# Mutating a helical minibinder against an AbiEii/AbiGii toxin family protein

A tyrosine stands out from a helix of the target, a Chloroflexota nucleotidyl transferase of the AbiEii/AbiGii toxin family. Charged side chains surround it, with a patch of leucine and valine nearby. The starting design was a 65-residue minibinder that laid two helices across this site. All structures and outcomes here came from computational prediction, not measurement, and real binding may differ.

Target sequence: MIDATILNAFQQIYPELTNPGRKPINWAVTGSLGMVLHGMQMDIHDIDIQTDKEGAYEIERRLVRYLVKLVHFKASERIRSYFGAFEIVGIKIEVMGDMQHFLSDQQWDSPVRLESCRDWVDYADMHIPVMTLEHEAKAYQKMGRTAKAETIQNFLLKK

Starting binder: MSLETLQRIQSALDAAHDAIRERLDELEGEDSEEVKEAEAILVQVLQAYAITVKAIEKAKKRQRQ

In silico complex, binder last:
Amino acid sequence: MIDATILNAFQQIYPELTNPGRKPINWAVTGSLGMVLHGMQMDIHDIDIQTDKEGAYEIERRLVRYLVKLVHFKASERIRSYFGAFEIVGIKIEVMGDMQHFLSDQQWDSPVRLESCRDWVDYADMHIPVMTLEHEAKAYQKMGRTAKAETIQNFLLKK
Amino acid sequence: MSLETLQRIQSALDAAHDAIRERLDELEGEDSEEVKEAEAILVQVLQAYAITVKAIEKAKKRQRQ
């Protein structure tokens, strides 16, 4: 079950992301919320959204009243993205546009193509785009987080 | 305020946003007074944009009723 506070926060952003009167945003839930939406059991403490560069800026415009960190290009050793942060009812919302992973051949991969690694999950009268567990496992492997990747892979084998 | 006027304001705010964002992209990675100034202006533009969009939604609702 998803914690009521997490659900409340997500229910506040969902209409902003799906508003039919505004231009569509290419997005998907990732991270622990995404894994729980796929049926995995774990604690959820924040909400993570993958999108593209234009989607990150559009989400920033729509969620500016909750803004914590302006969308900017953020790079670490293993991941980079157009990153922004927001807070709603005490829940941190992180947005990552054009997520890329640093590969073992010392090159950055192409930005994640959401439409090729996204499922749709119905929950609480919402139709939610969620990154596939197969994608998440591969992403954690690229980041060197093999224990997390194995947890996801074991879940997929038992489905 | 009229829907036409609000839509003109929205367009002007979009242009301001794009100009600021373009300059911030050129300054990527710098920690300068210009970056701080641009970011402060950008926050204000985004807040004005949010108010304008809400006003547009209200104006469209009144037209349909």
């Amino acid at each position: 079950m998803i914690d009521a506070t997490i659900l409340n926060a997500f229910q506040q952003i969902y209409p902003e992301l799906t508003n039919p009167g505004r231009k569509p945003i290419n997005w998907a839930v990732t991270g622990s919320l995404g894994m729980v939406l796929h049926g995995m059991q774990m604690d959820i403490h924040d909400i993570d959204i993958q999108t593209d560069k234009e989607g990150a800026y559009e989400i920033e415009r729509r969620l500016v009243r909750y803004l914590v960190k302006l969308v900017h290009f953020k790079a670490s050793e293993r991941i980079r993205s157009y990153f922004g942060a927001f807070e709603i009812v005490g829940i941190k919302i992180e947005v990552m546009g054009d997520m890329q992973h640093f590969l073992s051949d010392q090159q950055w991969d192409s930005p994640v193509r959401l439409e090729s690694c996204r499922d749709w999950v119905d929950y609480a009268d919402m139709h939610i785009p969620v990154m596939t567990l197969e994608h998440e496992a591969k992403a954690y492997q690229k980041m060197g987080r093999t224990a997390k990747a194995e947890t996801i892979q074991n879940f997929l084998l038992k489905k | 305020m009229s829907l036409e006027t609000l839509q003109r304001i929205q367009s002007a705010l979009d242009a301001a946003h794009d100009a600021i964002r373009e300059r911030l992209d050129e300054l990527e990675g710098e920690d300068s007074e210009e970056v701080k100034e641009a970011e402060a202006i950008l926050v204000q533009v985004l807040q004005a944009y949010a108010i304008t969009v809400k006003a547009i939604e209200k104006a469209k609702k009144r037209q349909r009723q």

Every mutation was in the binder, and each variant was compared with its parent, the best design up to that point.

## D14E+R21Y+E39Y

This variant was a poorer predicted binder than the starting design. Binder Arg21, on the first helix, had lain against that tyrosine, target Tyr57, while forming a salt bridge with Glu60 and a hydrogen bond to the Val71 backbone. A tyrosine in its place could not supply the charge. Binder Glu39 had rested on target Leu70, and Asp14 had no regular partner. The variant could not be placed reliably, so its own contacts were unknown.

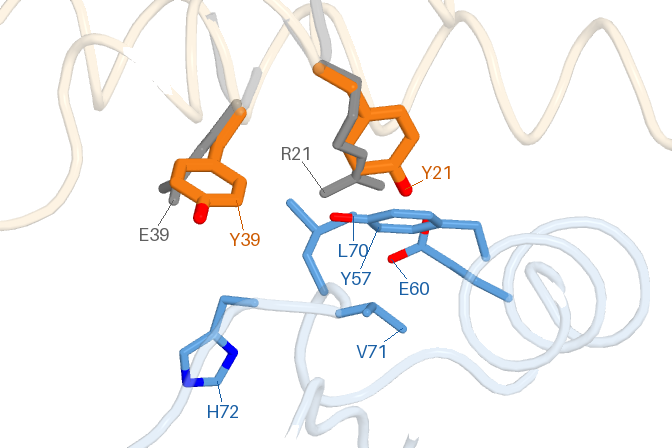
R21Y and E39Y overlaid on the parent's pose near target Tyr57, Glu60, Leu70 and Val71, with old side chains gray, new ones orange and target residues blue. The close-ups each come from a single predicted structure, whose polar contacts are dashed; a bond that most other predictions lack is treated as absent in the text.

## R21V+L46Y+V53Q

These mutations gave a predicted loss. Binder Leu46, on the second helix, had nestled against target Glu60, Arg61 and Val64, where tyrosine may have been too bulky. Valine at 21 lacked arginine's reach and charge, while binder Val53 had only grazed target Arg22. No dependable pose emerged to distinguish these effects.

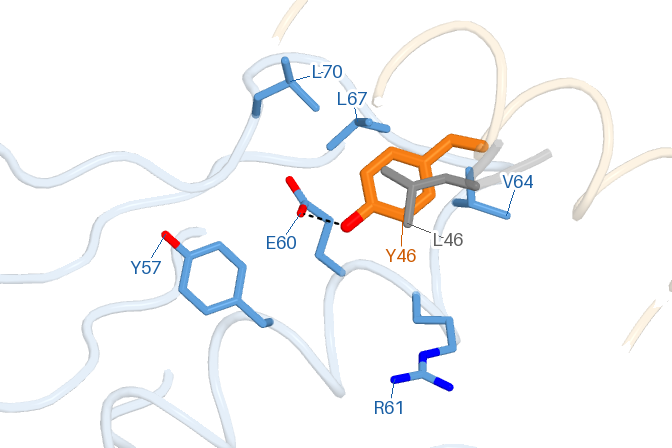
L46Y among target Tyr57, Glu60, Arg61, Val64, Leu67 and Leu70.

## R21F+Y49A+E57L

The variant scored below the parent, and its placement was uncertain. Phenylalanine at 21 might have stacked on target Tyr57 but could not replace arginine's polar bonds. Alanine removed the ring that binder Tyr49 had laid on target Arg61. The binder's Glu57 had only skimmed target Asn19 and Arg22.

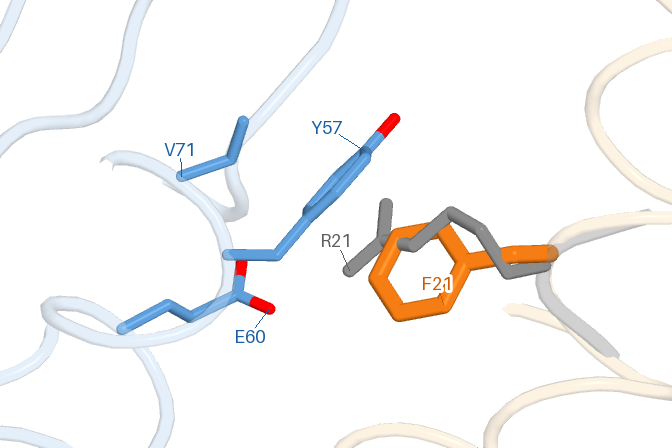
R21F superimposed on the parent's pose beside target Tyr57, Glu60 and Val71.

## R21N+Q47D+K54A

This combination ranked far worse, with no trustworthy pose. Asparagine at 21 was neutral and probably too short to span arginine's partners. Q47D put a carboxylate where glutamine had contacted the nonpolar target Val64. K54A removed a positive charge near target Arg65, but any relief from repulsion did not rescue the variant.

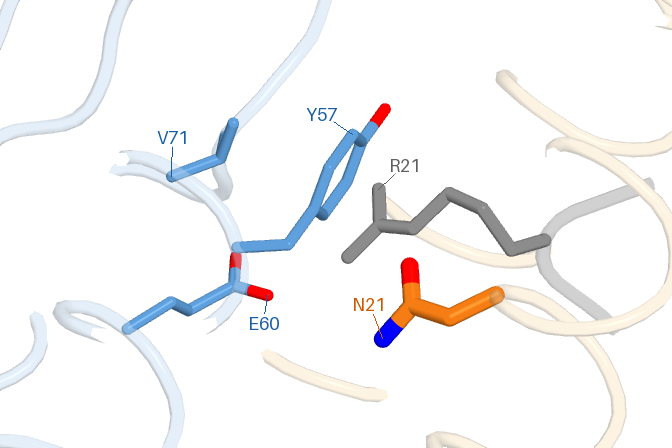
R21N with target Tyr57, Glu60 and Val71.

## V43Y+L46E+Q47L

The result was a predicted loss. All the mutations lay on the second helix, where binder Val43 had met target Leu70 and Gln47 had met Val64. L46E replaced a well-packed leucine with an acid next to target Glu60, a plausible source of repulsion, although the model gave no settled arrangement to confirm it.

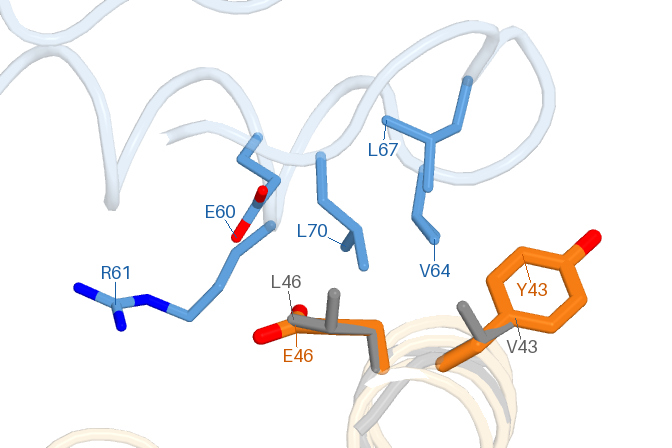
L46E and V43Y mapped onto the parent's pose by target Glu60, Arg61, Val64 and Leu70.

## D25E+L42A+V53Q

This variant scored about level with the parent and was not kept. Binder Asp25 had just brushed target Tyr57, whereas the longer glutamate hydrogen-bonded to it and paired with target Lys53. Binder Ala42 still contacted target Leu70, and Gln53 stayed peripheral. Binder His17 gained a hydrogen bond to target Glu60 and packing on Arg61, but binder Arg21 left target Glu60 and Val71 for Glu54. The gains and losses may have cancelled.

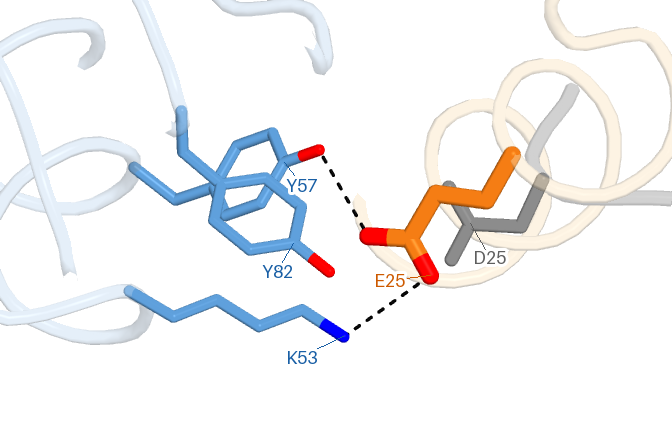
D25E near target Lys53, Tyr57 and Tyr82.

## R21I+Y49K+E57D

The variant ranked worse than the starting design and could not be positioned with confidence. Isoleucine at 21 offered nothing polar to target Glu60 or the Val71 backbone. Y49K exchanged a ring lying on target Arg61 for a charge likely to repel it. E57D shortened a side chain at the rim.

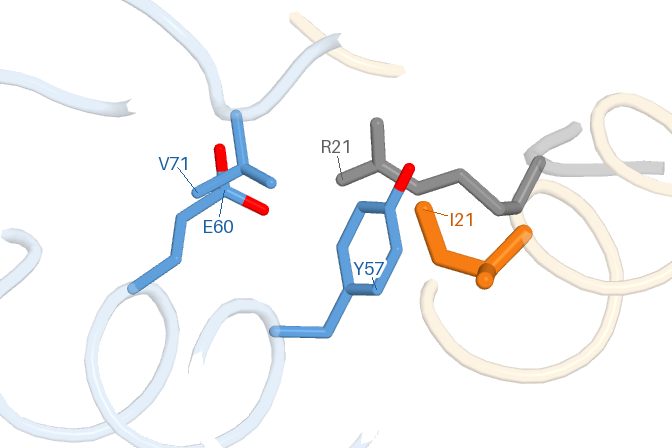
R21I beside target Tyr57, Glu60 and Val71.

## H17W+R21V+Y49K

A large predicted loss followed, and the binding geometry was left undefined. Valine again removed the charge at 21, and lysine again replaced the ring facing target Arg61. Binder His17 had only lightly contacted that arginine, and tryptophan may have crowded it, though its effect was not isolated.

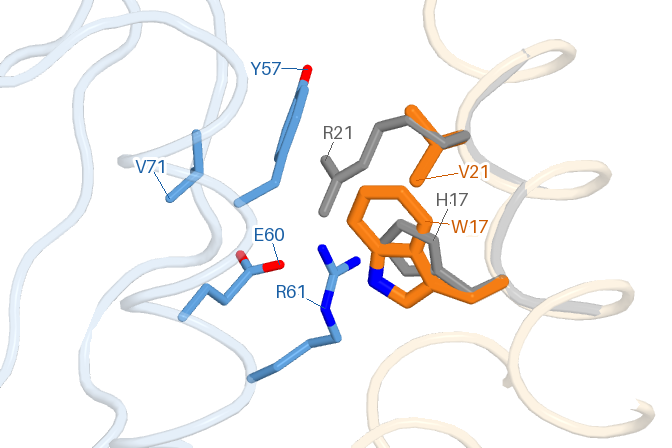
R21V and H17W laid over the parent's pose near target Tyr57, Glu60, Arg61 and Val71.

## E39K+I41L+K54S

This was a poorer predicted binder, again without a credible pose. E39K reversed a charge beside target Leu70, I41L altered a residue with no consistent target contact, and K54S removed the lysine near target Arg65. The parent's contacts offered no clear explanation, and the starting design remained the parent.

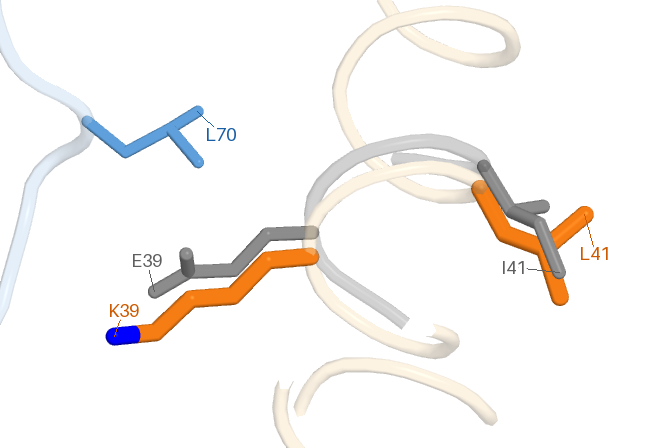
E39K and I41L with target Leu70.

## R21K+E28I+L42V

This variant was a far better predicted binder and became the parent. Binder Lys21 kept arginine's contacts with target Tyr57, Glu60 and the Val71 backbone, and binder Val42 stayed on target Leu70. In the binder's loop, Glu28 had hardly reached target Phe73, but isoleucine packed against both Phe73 and Tyr82, aromatic rings better suited to a hydrocarbon than to a carboxylate.

The binder also shifted. Its Asp14 paired with target Arg61, and its His17 settled on target Tyr57 and hydrogen-bonded to Glu60. Binder Glu39 left target Leu70, and binder Lys54 was no longer close to target Arg65. The new loop packing was a plausible contributor, but no mutation was tested alone.

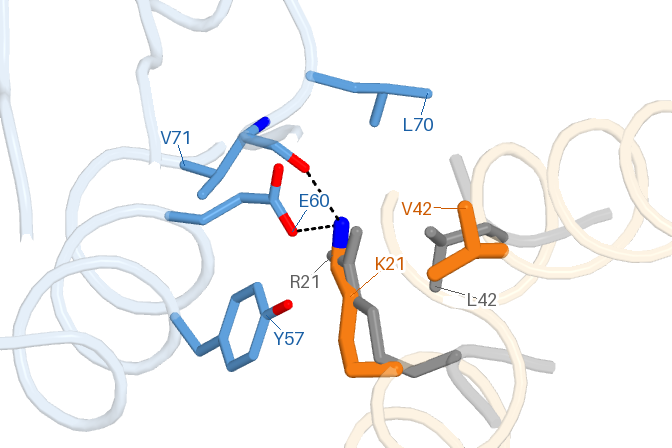
R21K and L42V with target Tyr57, Glu60, Leu70 and Val71.

## D14E+K21Y+V42L

The variant scored far below the new parent, with no reliable placement. D14E lengthened the acid paired with target Arg61, and V42L restored the original leucine beside target Leu70. The least conservative mutation was K21Y, which removed the positive charge serving target Glu60 and was therefore the likeliest cause.

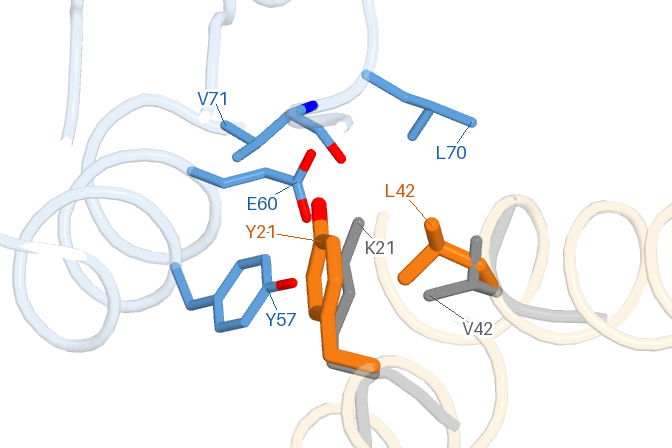
K21Y and V42L overlaid on the parent's pose by target Tyr57, Glu60, Leu70 and Val71.

## D14E+D18S+K21R

These mutations ranked far worse, even though position 21 stayed positive. Binder Asp14 and Asp18 had both formed salt bridges with target Arg61, and the variant lengthened one and neutralized the other. That may have loosened the first helix, or arginine may have suited the shifted pose less well than lysine. The predicted complex was too uncertain to decide.

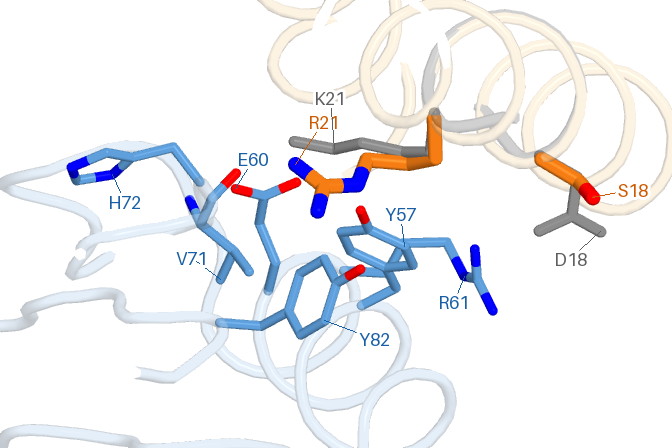
K21R and D18S superimposed on the parent's pose near target Tyr57, Glu60, Arg61 and Val71.

## D18Y+K21V+D25Q

The predicted loss was large. Binder Tyr18 gave up the salt bridge to target Arg61 and merely grazed Glu54. Binder Val21 still lay on target Tyr57 but lost Glu60 and Val71. In this parent, Asp25 had paired with target Lys53 and hydrogen-bonded to Tyr57, whereas glutamine kept only packing and a hydrogen bond with Lys53. Together these changes suggested that neutral contacts were poor substitutes for the first helix's ion pairs.

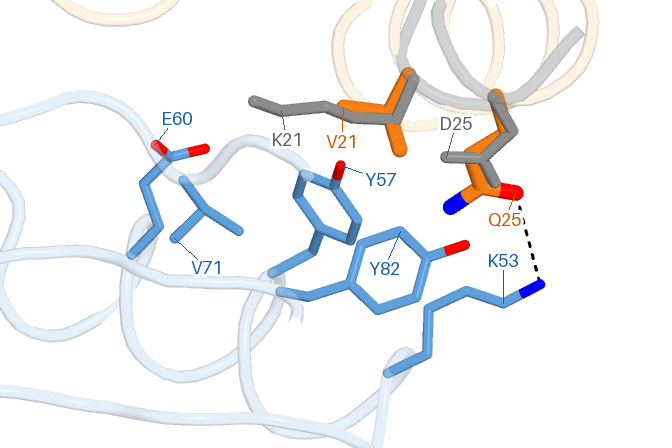
D25Q and K21V among target Lys53, Tyr57, Glu60, Val71 and Tyr82.

## Q10I+D14G+V42Q

This variant was a much poorer predicted binder. Glycine at 14 lost the salt bridge to target Arg61 and may have destabilized the helix. The polar Gln42 scarcely reached target Leu70, and Ile10 lost a faint contact with target Arg22. The disturbance spread, as binder Lys21 traded target Glu60 and Val71 for Glu54, and binder Asp25 lost its hydrogen bond to target Tyr57.

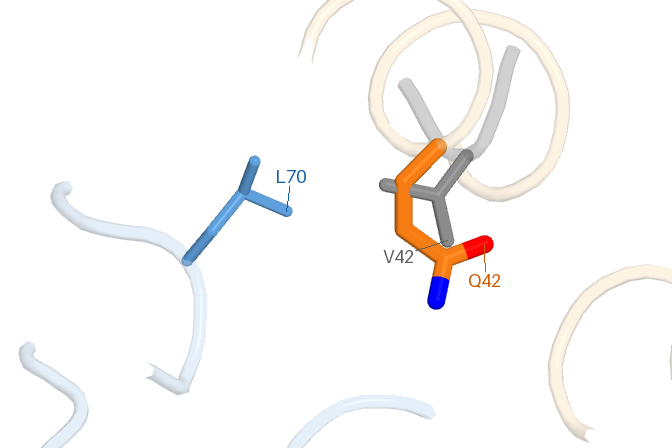
V42Q beside target Leu70.

## D14E+D25W+L46V

The combination scored far below the parent and yielded no convincing pose. Besides the longer acid at 14, it carried a tryptophan that could not reproduce binder Asp25's salt bridge with target Lys53. The shorter valine at 46 may also have left a gap against target Glu60, Arg61 and Val64.

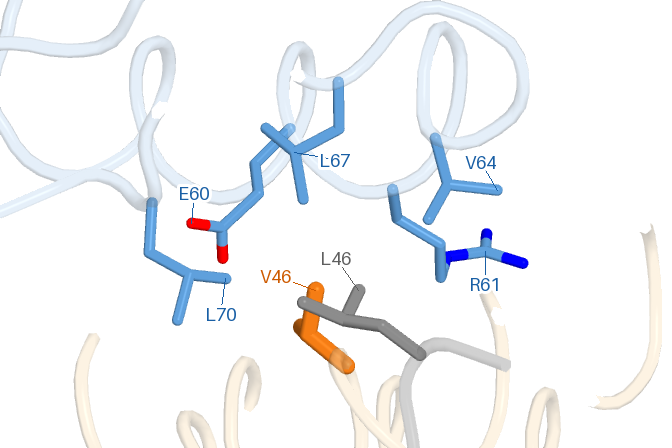
L46V near target Glu60, Arg61, Val64, Leu67 and Leu70.

## D14E+A15D+V43R

This variant brought a predicted gain and was kept. Binder Glu14 reached target Arg22 for a salt bridge while still packing on Arg61, the former partner of Asp14. D14E was thus tolerable in itself, which pointed toward its companion mutations in the earlier losses. Binder Asp15, like the alanine before it, made no lasting target contact. Binder Arg43 stayed on target Leu70, presumably through its aliphatic stem, and binder Glu39 returned to that leucine. The gain could not be assigned to a single mutation.

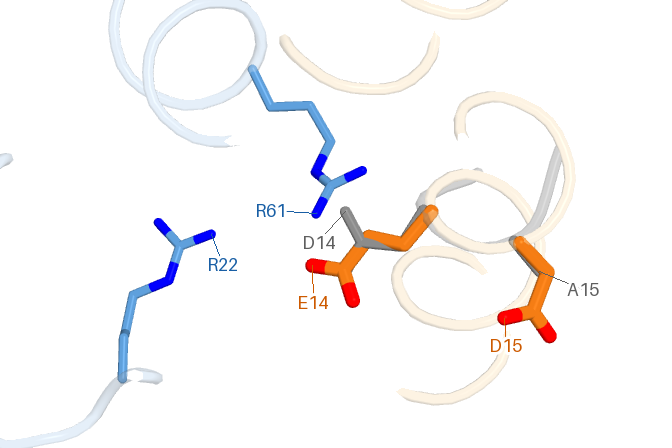
D14E and A15D with target Arg22 and Arg61.

## The final design

That last variant was the best overall, carrying R21K+E28I+L42V and D14E+A15D+V43R. It ranked far better than the starting design, and its interface was modelled with confidence.

Final binder: MSLETLQRIQSALEDAHDAIKERLDELIGEDSEEVKEAEAIVRQVLQAYAITVKAIEKAKKRQRQ

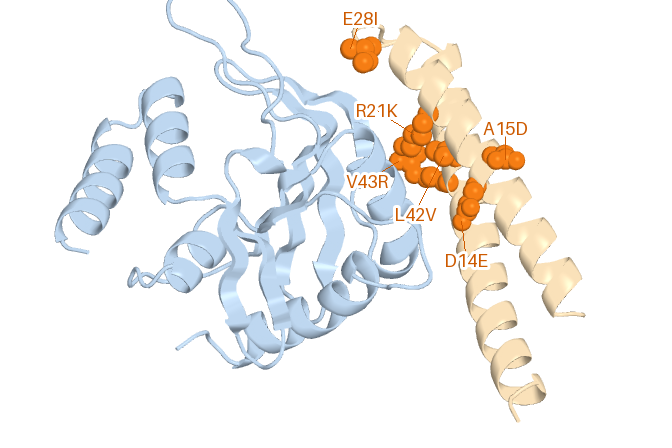
The whole final complex, with the target pale blue, the binder pale orange and side chains that differ from the start as orange spheres.

## What this target wants from a binder

The predictions favored a long, positive side chain at binder position 21, lysine in the best design, lying on target Tyr57 and reaching Glu60 and the Val71 backbone. Around it they favored acids matched to the target's basic residues: Glu14 to Arg22, Asp18 to Arg61, and Asp25 to Lys53, with a further hydrogen bond to Tyr57. Binder His17 added packing and hydrogen bonds among target Tyr57, Glu60 and Arg61.

Nonpolar packing completed the favored interface. The loop's Ile28 covered target Phe73 and Tyr82. On the second helix, Leu46 fitted against target Glu60, Arg61 and Val64, and Ala50 also met Val64. Binder Val42 shared target Leu70 with Glu39 and Arg43, while binder Tyr49 lay on target Arg61 and hydrogen-bonded to Arg22.

The predictions disfavored variants with a neutral residue at 21, without the acids at 14, 18 or 25, with glutamine at 42, or with Leu46 or Tyr49 replaced. Because every variant combined several mutations, these preferences were inferred from patterns and not established position by position.